# Side-chain replacements in a nanobody against a DUF1905 domain-containing protein

The target, a DUF1905 domain-containing protein from Alphaproteobacteria: MRHSDPMAQFRFEAKVIYWRGPSPFFFVPIPLQHSEEIRRISKVVTYGWGMIPVEAVIGGVVFSTSLFPKNETYLLPLKTNVRRKINVTADDTVSVDMTVHSGAPK

The starting nanobody (VHH): QLQLVESGGGLVQAGGSLRLSCTASGSADAIGWFRQGPGKEREFVAVIYVEIGMTYYVDSVKGRFTISRDNAKNTLYLQMNSLKSEDTAVYYCAAELEENGYRTQYWGKGTRVTVSS

Predicted structure:
Amino acid sequence: MRHSDPMAQFRFEAKVIYWRGPSPFFFVPIPLQHSEEIRRISKVVTYGWGMIPVEAVIGGVVFSTSLFPKNETYLLPLKTNVRRKINVTADDTVSVDMTVHSGAPK
Amino acid sequence: QLQLVESGGGLVQAGGSLRLSCTASGSADAIGWFRQGPGKEREFVAVIYVEIGMTYYVDSVKGRFTISRDNAKNTLYLQMNSLKSEDTAVYYCAAELEENGYRTQYWGKGTRVTVSS
């Protein structure tokens, strides 16, 4: 288990998207305003790697993952086991509580 | 532990091309390239997020560099075209994966690219 200080907290609503990409996957897009704030702190929470470690709560389900940058925003991936627990699919609107944590130094 | 070995660096004229390779000893969640130029901090260049296949590039290389993978050989490539003197750096292959509840980053030793004017 990792111990780190939260760097930022966000609460927002967004629609779940299904991105067909090279490998199809479900995501929650992070609103632009929040994405801009996350980008500003990204050097502190990553080693310049680009993925942003987060803990999220959707529908009472708590999970940890990393945000993926996409254009000027970030995408919150919904892995299969998490999406099934939340019971959502594309075009459903979800309320997200999300905490960005500092990257763990070794 | 994941091993990463880069190759393909060298001296090239401005406007030229090079292809870097990185052979990985196993799978990762993300794999990509960083570089460190003279007197500069190491900077992100390009990444593939393996499960979803998404790629991302730093703005200064978009349209000139292409990242790709050969899954059968666990080999990552960086095709670098239209090279500029500003691209001179040691290029590092890097990977990240979750092991035993921890996120671990692995780094290669680097391969030097020198772009002469």

The target's site combines strands bearing W19, F25, F27, S66 and F68 with loops bearing S23, Y47, W49, M51 and K79. Numbering is sequential along each chain and follows no antibody scheme. Every structure here is generated by a model, and every effect on binding is predicted from those structures rather than measured.

## Y49→H

The first design puts a smaller, more polar ring in CDR2, the binder's second antigen-binding loop. The starting nanobody has no reliable placement on the target, so its residues have no assignable contacts. Predicted affinity is essentially unchanged. The placement remains uncertain, and the replacement is dropped.

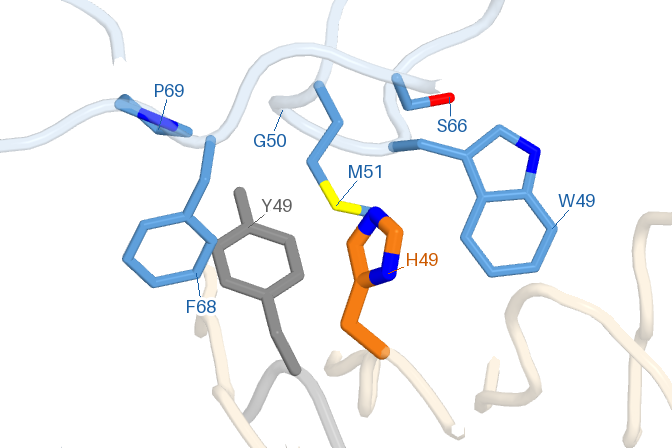
Y49→H with target W49, M51 and F68, showing the old side chain in gray, the new in orange and target residues in blue. Throughout, dashed lines are the polar contacts of just the one model drawn; the description keeps to bonds found in a majority of the models.

## Q105→H

Histidine replaces binder Q105, near the end of CDR3, whose partners are likewise unknown. This design ranks about level with the start. It yields no dependable interface to interpret, and glutamine stays.

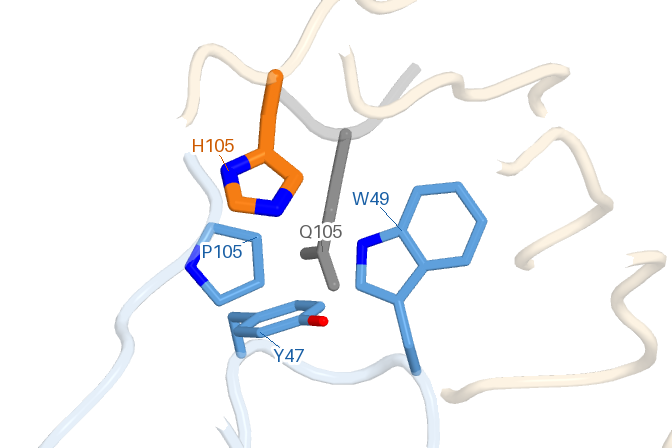
Q105→H with target Y47, W49 and P105.

## G53→Q

A flexible glycine in CDR2, also without known contacts, gains a polar side chain. The replacement is expected neither to help nor to hurt. The binder's position is still unresolved, and the start is retained.

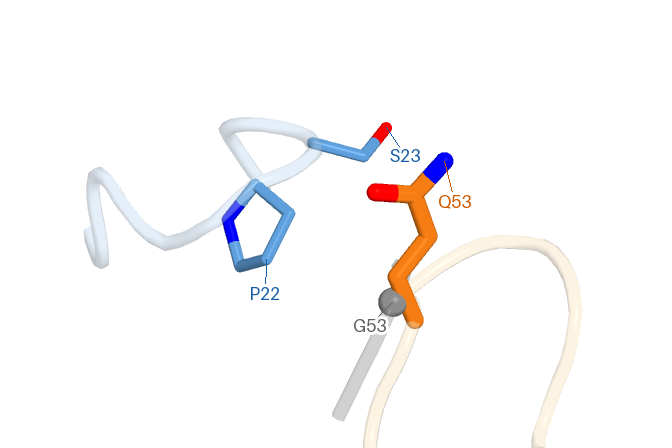
G53→Q with target P22 and S23.

## I52→D

Negatively charged aspartate replaces the hydrophobic I52 in CDR2. Predicted affinity decreases relative to the start, so isoleucine stays. Neither complex is modelled reliably, and contacts cannot explain the decline.

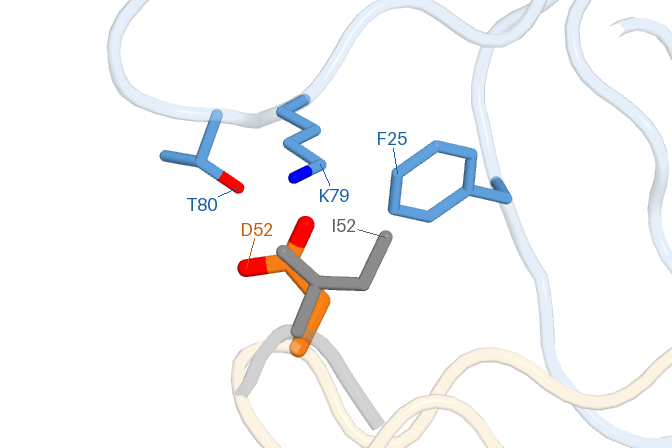
I52→D with target F25, K79 and T80, the old binder superposed on the new pose.

## A94→I

At the base of CDR3, the small binder residue A94 becomes a branched isoleucine. The design ranks much like the start and is not kept. I94 does rest against target W49, but this contact apparently brings no net advantage.

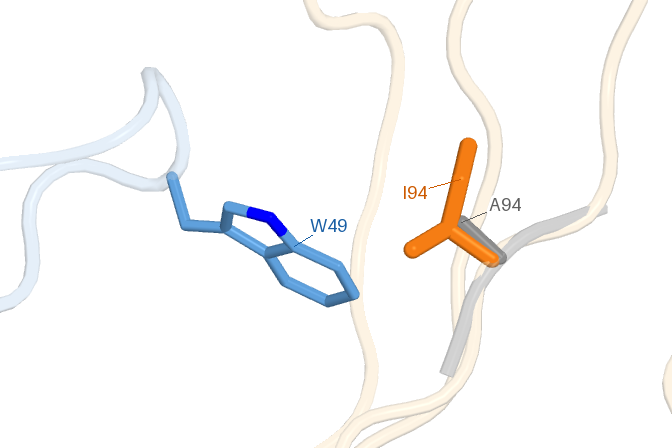
A94→I with target W49, the old binder superposed on the new pose.

## E96→M

Methionine replaces E96 in CDR3 of the still unplaced starting nanobody. Predicted affinity increases greatly, and this becomes the best design so far. M96 lies against target W49, M51 and P105. A flexible, nonpolar chain probably suits these hydrophobic neighbours, whereas a carboxylate would have to shed water without finding a compensating charge.

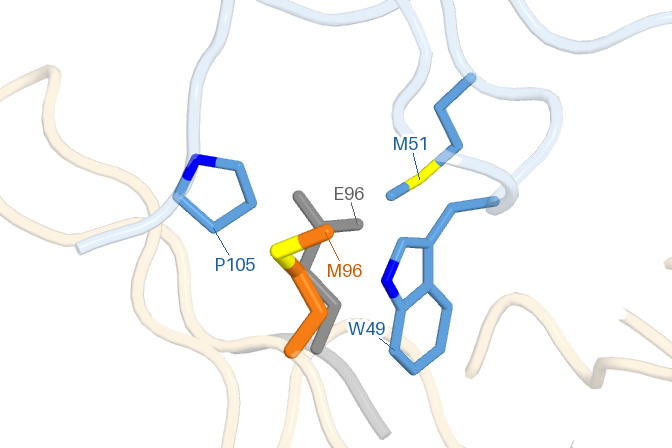
E96→M with target W49, M51 and P105.

## A30→W/E51→G

With M96 in place, this design enlarges A30 in CDR1 and removes the side chain of E51 in CDR2. A30 touches target W49 and M51, while E51 meets target F25 and forms a salt bridge with K79. The pair ranks worse and is set aside.

W30 reaches target M51, S66 and F68, but G51 only grazes S23. Binder M54 and F44 gain contacts, while binder Y49 loses its hydrogen bond to the target's W49 backbone and its packing against M51 and P69. These losses and the missing salt bridge may outweigh the gains, though neither replacement can be blamed alone.

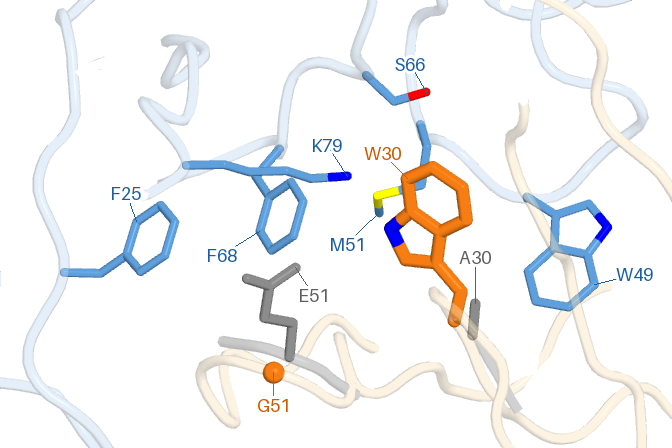
A30→W/E51→G with target F25, W49, M51, S66, F68 and K79.

## R103→N

In CDR3, R103 lies along target G103 and P105 and shares a backbone hydrogen bond with K106. Shortening it to asparagine is expected to hurt, so arginine stays. N103 merely brushes target A104, P105 and K106, and binder E98 loses its hydrogen bond to target S66. Asparagine probably lacks the reach to maintain this edge of the interface.

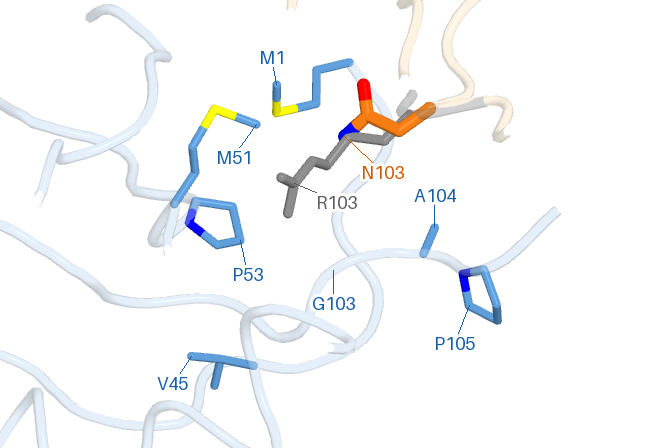
R103→N with target G103, A104 and P105.

## I52→Y/Y56→V

Binder I52, which touches target F25, F27 and F68, becomes aromatic, while Y56, which flanks CDR2 and touches target P69, loses its ring. Predicted affinity decreases, and neither replacement is kept.

Y52 contacts target F25, F68 and P77 and makes a backbone hydrogen bond to S23, while V56 still meets P69. However, binder Y49 loses its hydrogen bond and E51 its salt bridge. Redistributing bulk around CDR2 may disturb these neighbours, but the two effects cannot be separated.

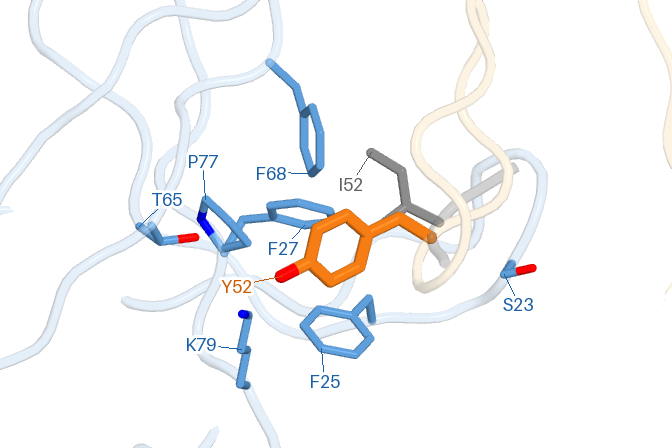
I52→Y with target S23, F25, F27, F68 and P77.

## Y49→L

Leucine replaces binder Y49, which touches target M51, F68 and P69 and hydrogen-bonds to the W49 backbone. The design ranks far worse than the best design so far and is discarded. L49 keeps only M51 and F68. Target K79 exchanges binder E51 for D29 as its partner, and binder R103 loses packing. Tyrosine's broad ring and hydroxyl probably seat CDR2 in a way that leucine cannot.

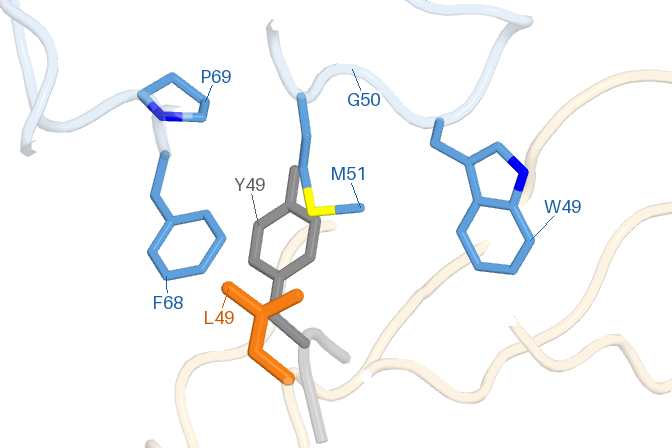
Y49→L with target W49, M51, F68 and P69.

## Y49→L/R103→Y

The same leucine is now paired with tyrosine in place of binder R103, the partner of target G103, P105 and K106. Predicted affinity decreases sharply, and the pair is dropped. No trustworthy placement emerges, so contacts offer no explanation, although the leucine's effect alone suggests that it could account for the decline.

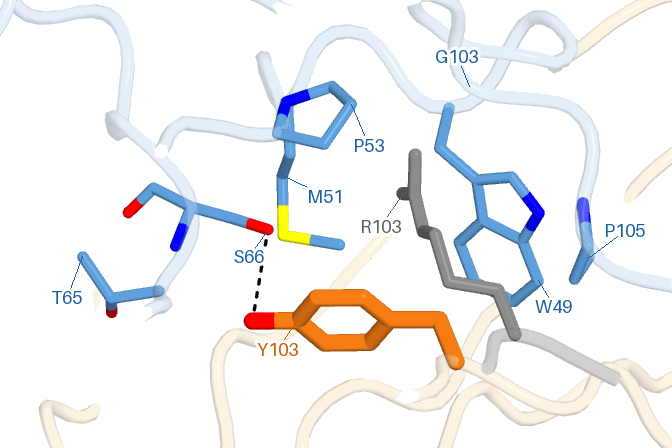
R103→Y with target W49, M51, G103 and P105.

## G32→H/I52→T

Binder G32, just after CDR1, skims target W49, and I52 sits against target F25, F27 and F68. Introducing histidine and threonine is expected to hurt greatly, and neither is kept. The binder can no longer be placed reliably. Histidine might crowd the tryptophan, and threonine offers less nonpolar surface, but both explanations are conjecture.

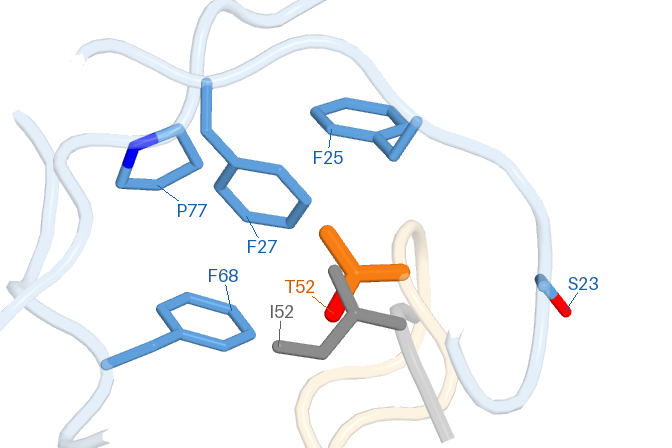
I52→T with target F25, F27 and F68.

## V47→Y/A94→Y

Tyrosines replace binder V47, at the start of CDR2, and A94, both of which touch target W49. This design ranks far worse, leaving E96→M the only retained replacement.

Both rings still meet target W49, with binder Y47 adding M51 and Y94 adding P105, but the nanobody shifts. Binder A30 leaves target W49, F34 leaves G48, and Y49 loses its hydrogen bond. Together, the rings probably overfill the space around the target's tryptophan.

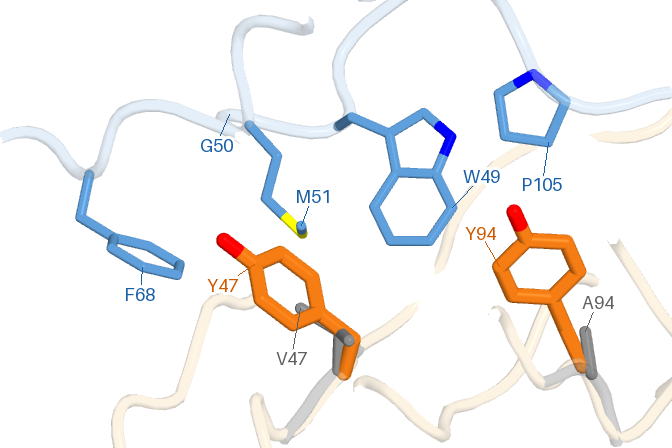
V47→Y/A94→Y with target W49, M51 and P105, the old binder superposed on the new pose.

## I52→P/R103→I

Proline replaces binder I52 beside the target's phenylalanines, and isoleucine replaces R103 beside target G103 and P105. Predicted affinity decreases, and the design is set aside.

P52 touches target W19, S23, F25, F27 and F68 and shares a backbone hydrogen bond with S23. I103 meets only target Y47, while binder E98 loses its bond to S66 and E51 its salt bridge. The E98 bond also disappears with R103→N, suggesting that removing arginine contributes to the decline.

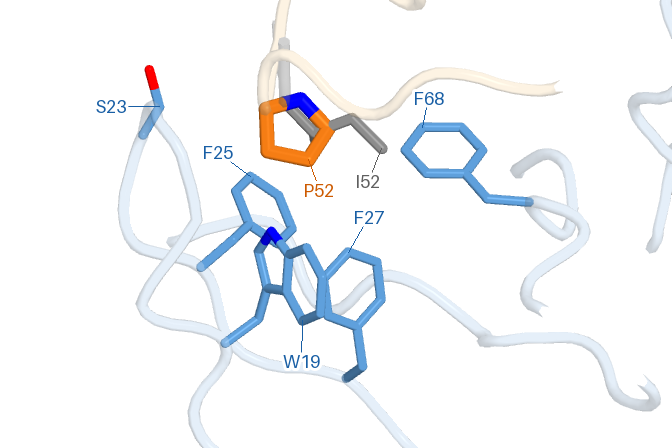
I52→P with target W19, S23, F25, F27 and F68.

## A30→W/I52→P

This design combines tryptophan at binder A30, next to target W49 and M51, with proline at I52, next to target F25, F27 and F68. It ranks better and becomes the best design so far.

W30 keeps alanine's partners and adds target S66. P52 lies against target W19, F25 and F27 and bonds to the S23 backbone. Binder M54 gains F27 and F68, and E98 gains T65. Broader packing seems to outweigh the loss of the Y49 hydrogen bond, the E51 salt bridge and M96's contact with target M51. Each replacement also occurs in a pair that ranks worse, and neither can take sole credit.

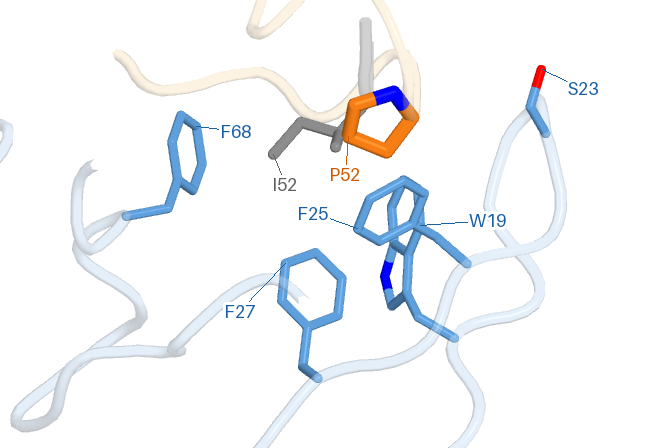
I52→P with target W19, S23, F25, F27 and F68.

## E51→G

In the binder carrying W30, P52 and M96, E51 touches target F25 but no longer pairs with K79. Replacing it with glycine is expected to help, and the change is kept.

G51 takes over from P52 the backbone hydrogen bond with target S23. Binder Y49 gains target F25 and F27, and V47 gains F68, although M96 and R103 leave P105. Removing an unpaired charge and freeing the backbone probably lets CDR2 settle against the aromatic surface. Since A30→W/E51→G ranks worse with isoleucine at 52, the value of that pair appears to depend on proline.

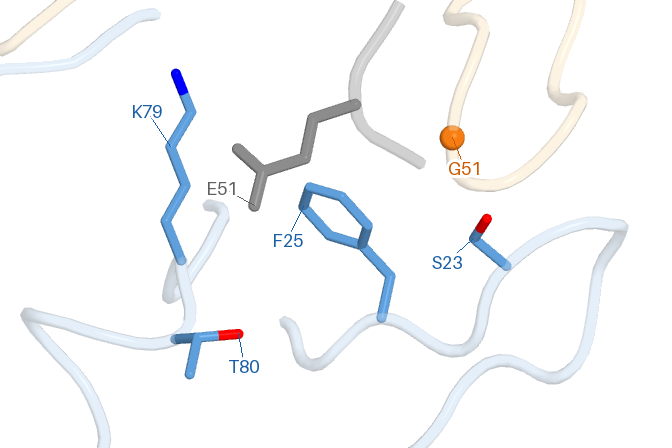
E51→G with target S23, F25 and K79.

## A30→W/E51→G/I52→P/E96→M

The best design overall ranks far better than the start and has a confidently modelled interface.

Its sequence: QLQLVESGGGLVQAGGSLRLSCTASGSADWIGWFRQGPGKEREFVAVIYVGPGMTYYVDSVKGRFTISRDNAKNTLYLQMNSLKSEDTAVYYCAAMLEENGYRTQYWGKGTRVTVSS

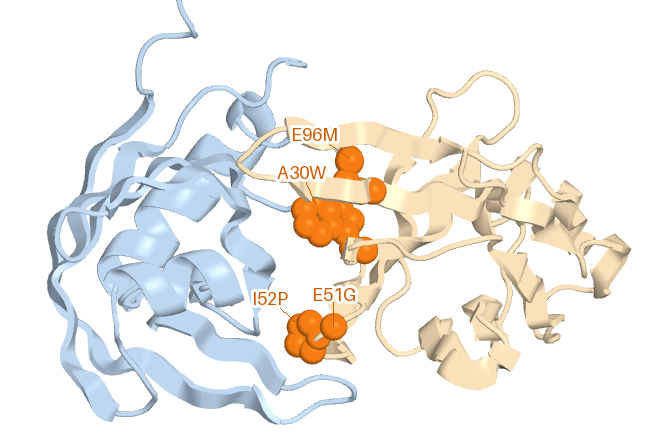
The final complex, with the target in pale blue, the binder in pale orange and side chains that differ from the start as orange spheres.

The predictions favor a binder that covers two aromatic patches. The first centres on target W49, surrounded by binder W30, F34, F44, V47, A94, M96 and the hydrogen-bonding Q105. Nonpolar methionine at 96 gives the clearest single gain, while positions 47 and 94 appear to suit modest aliphatic side chains.

The second patch comprises target W19, F25, F27 and F68. Here the predictions favor tyrosine at binder position 49 and a glycine–proline pair at 51 and 52, in the company of W30, with M54 and Y56 extending the packing. Along the polar edge, binder E98 hydrogen-bonds to target S66 and K79, and arginine is preferred at binder position 103, where it finally rests against target Y47.

In the binder, the predictions disfavor glutamate at 96, aspartate at 52, leucine at 49, asparagine at 103 and paired tyrosines at 47 and 94. They favor close nonpolar packing on both patches, even at the cost of a salt bridge.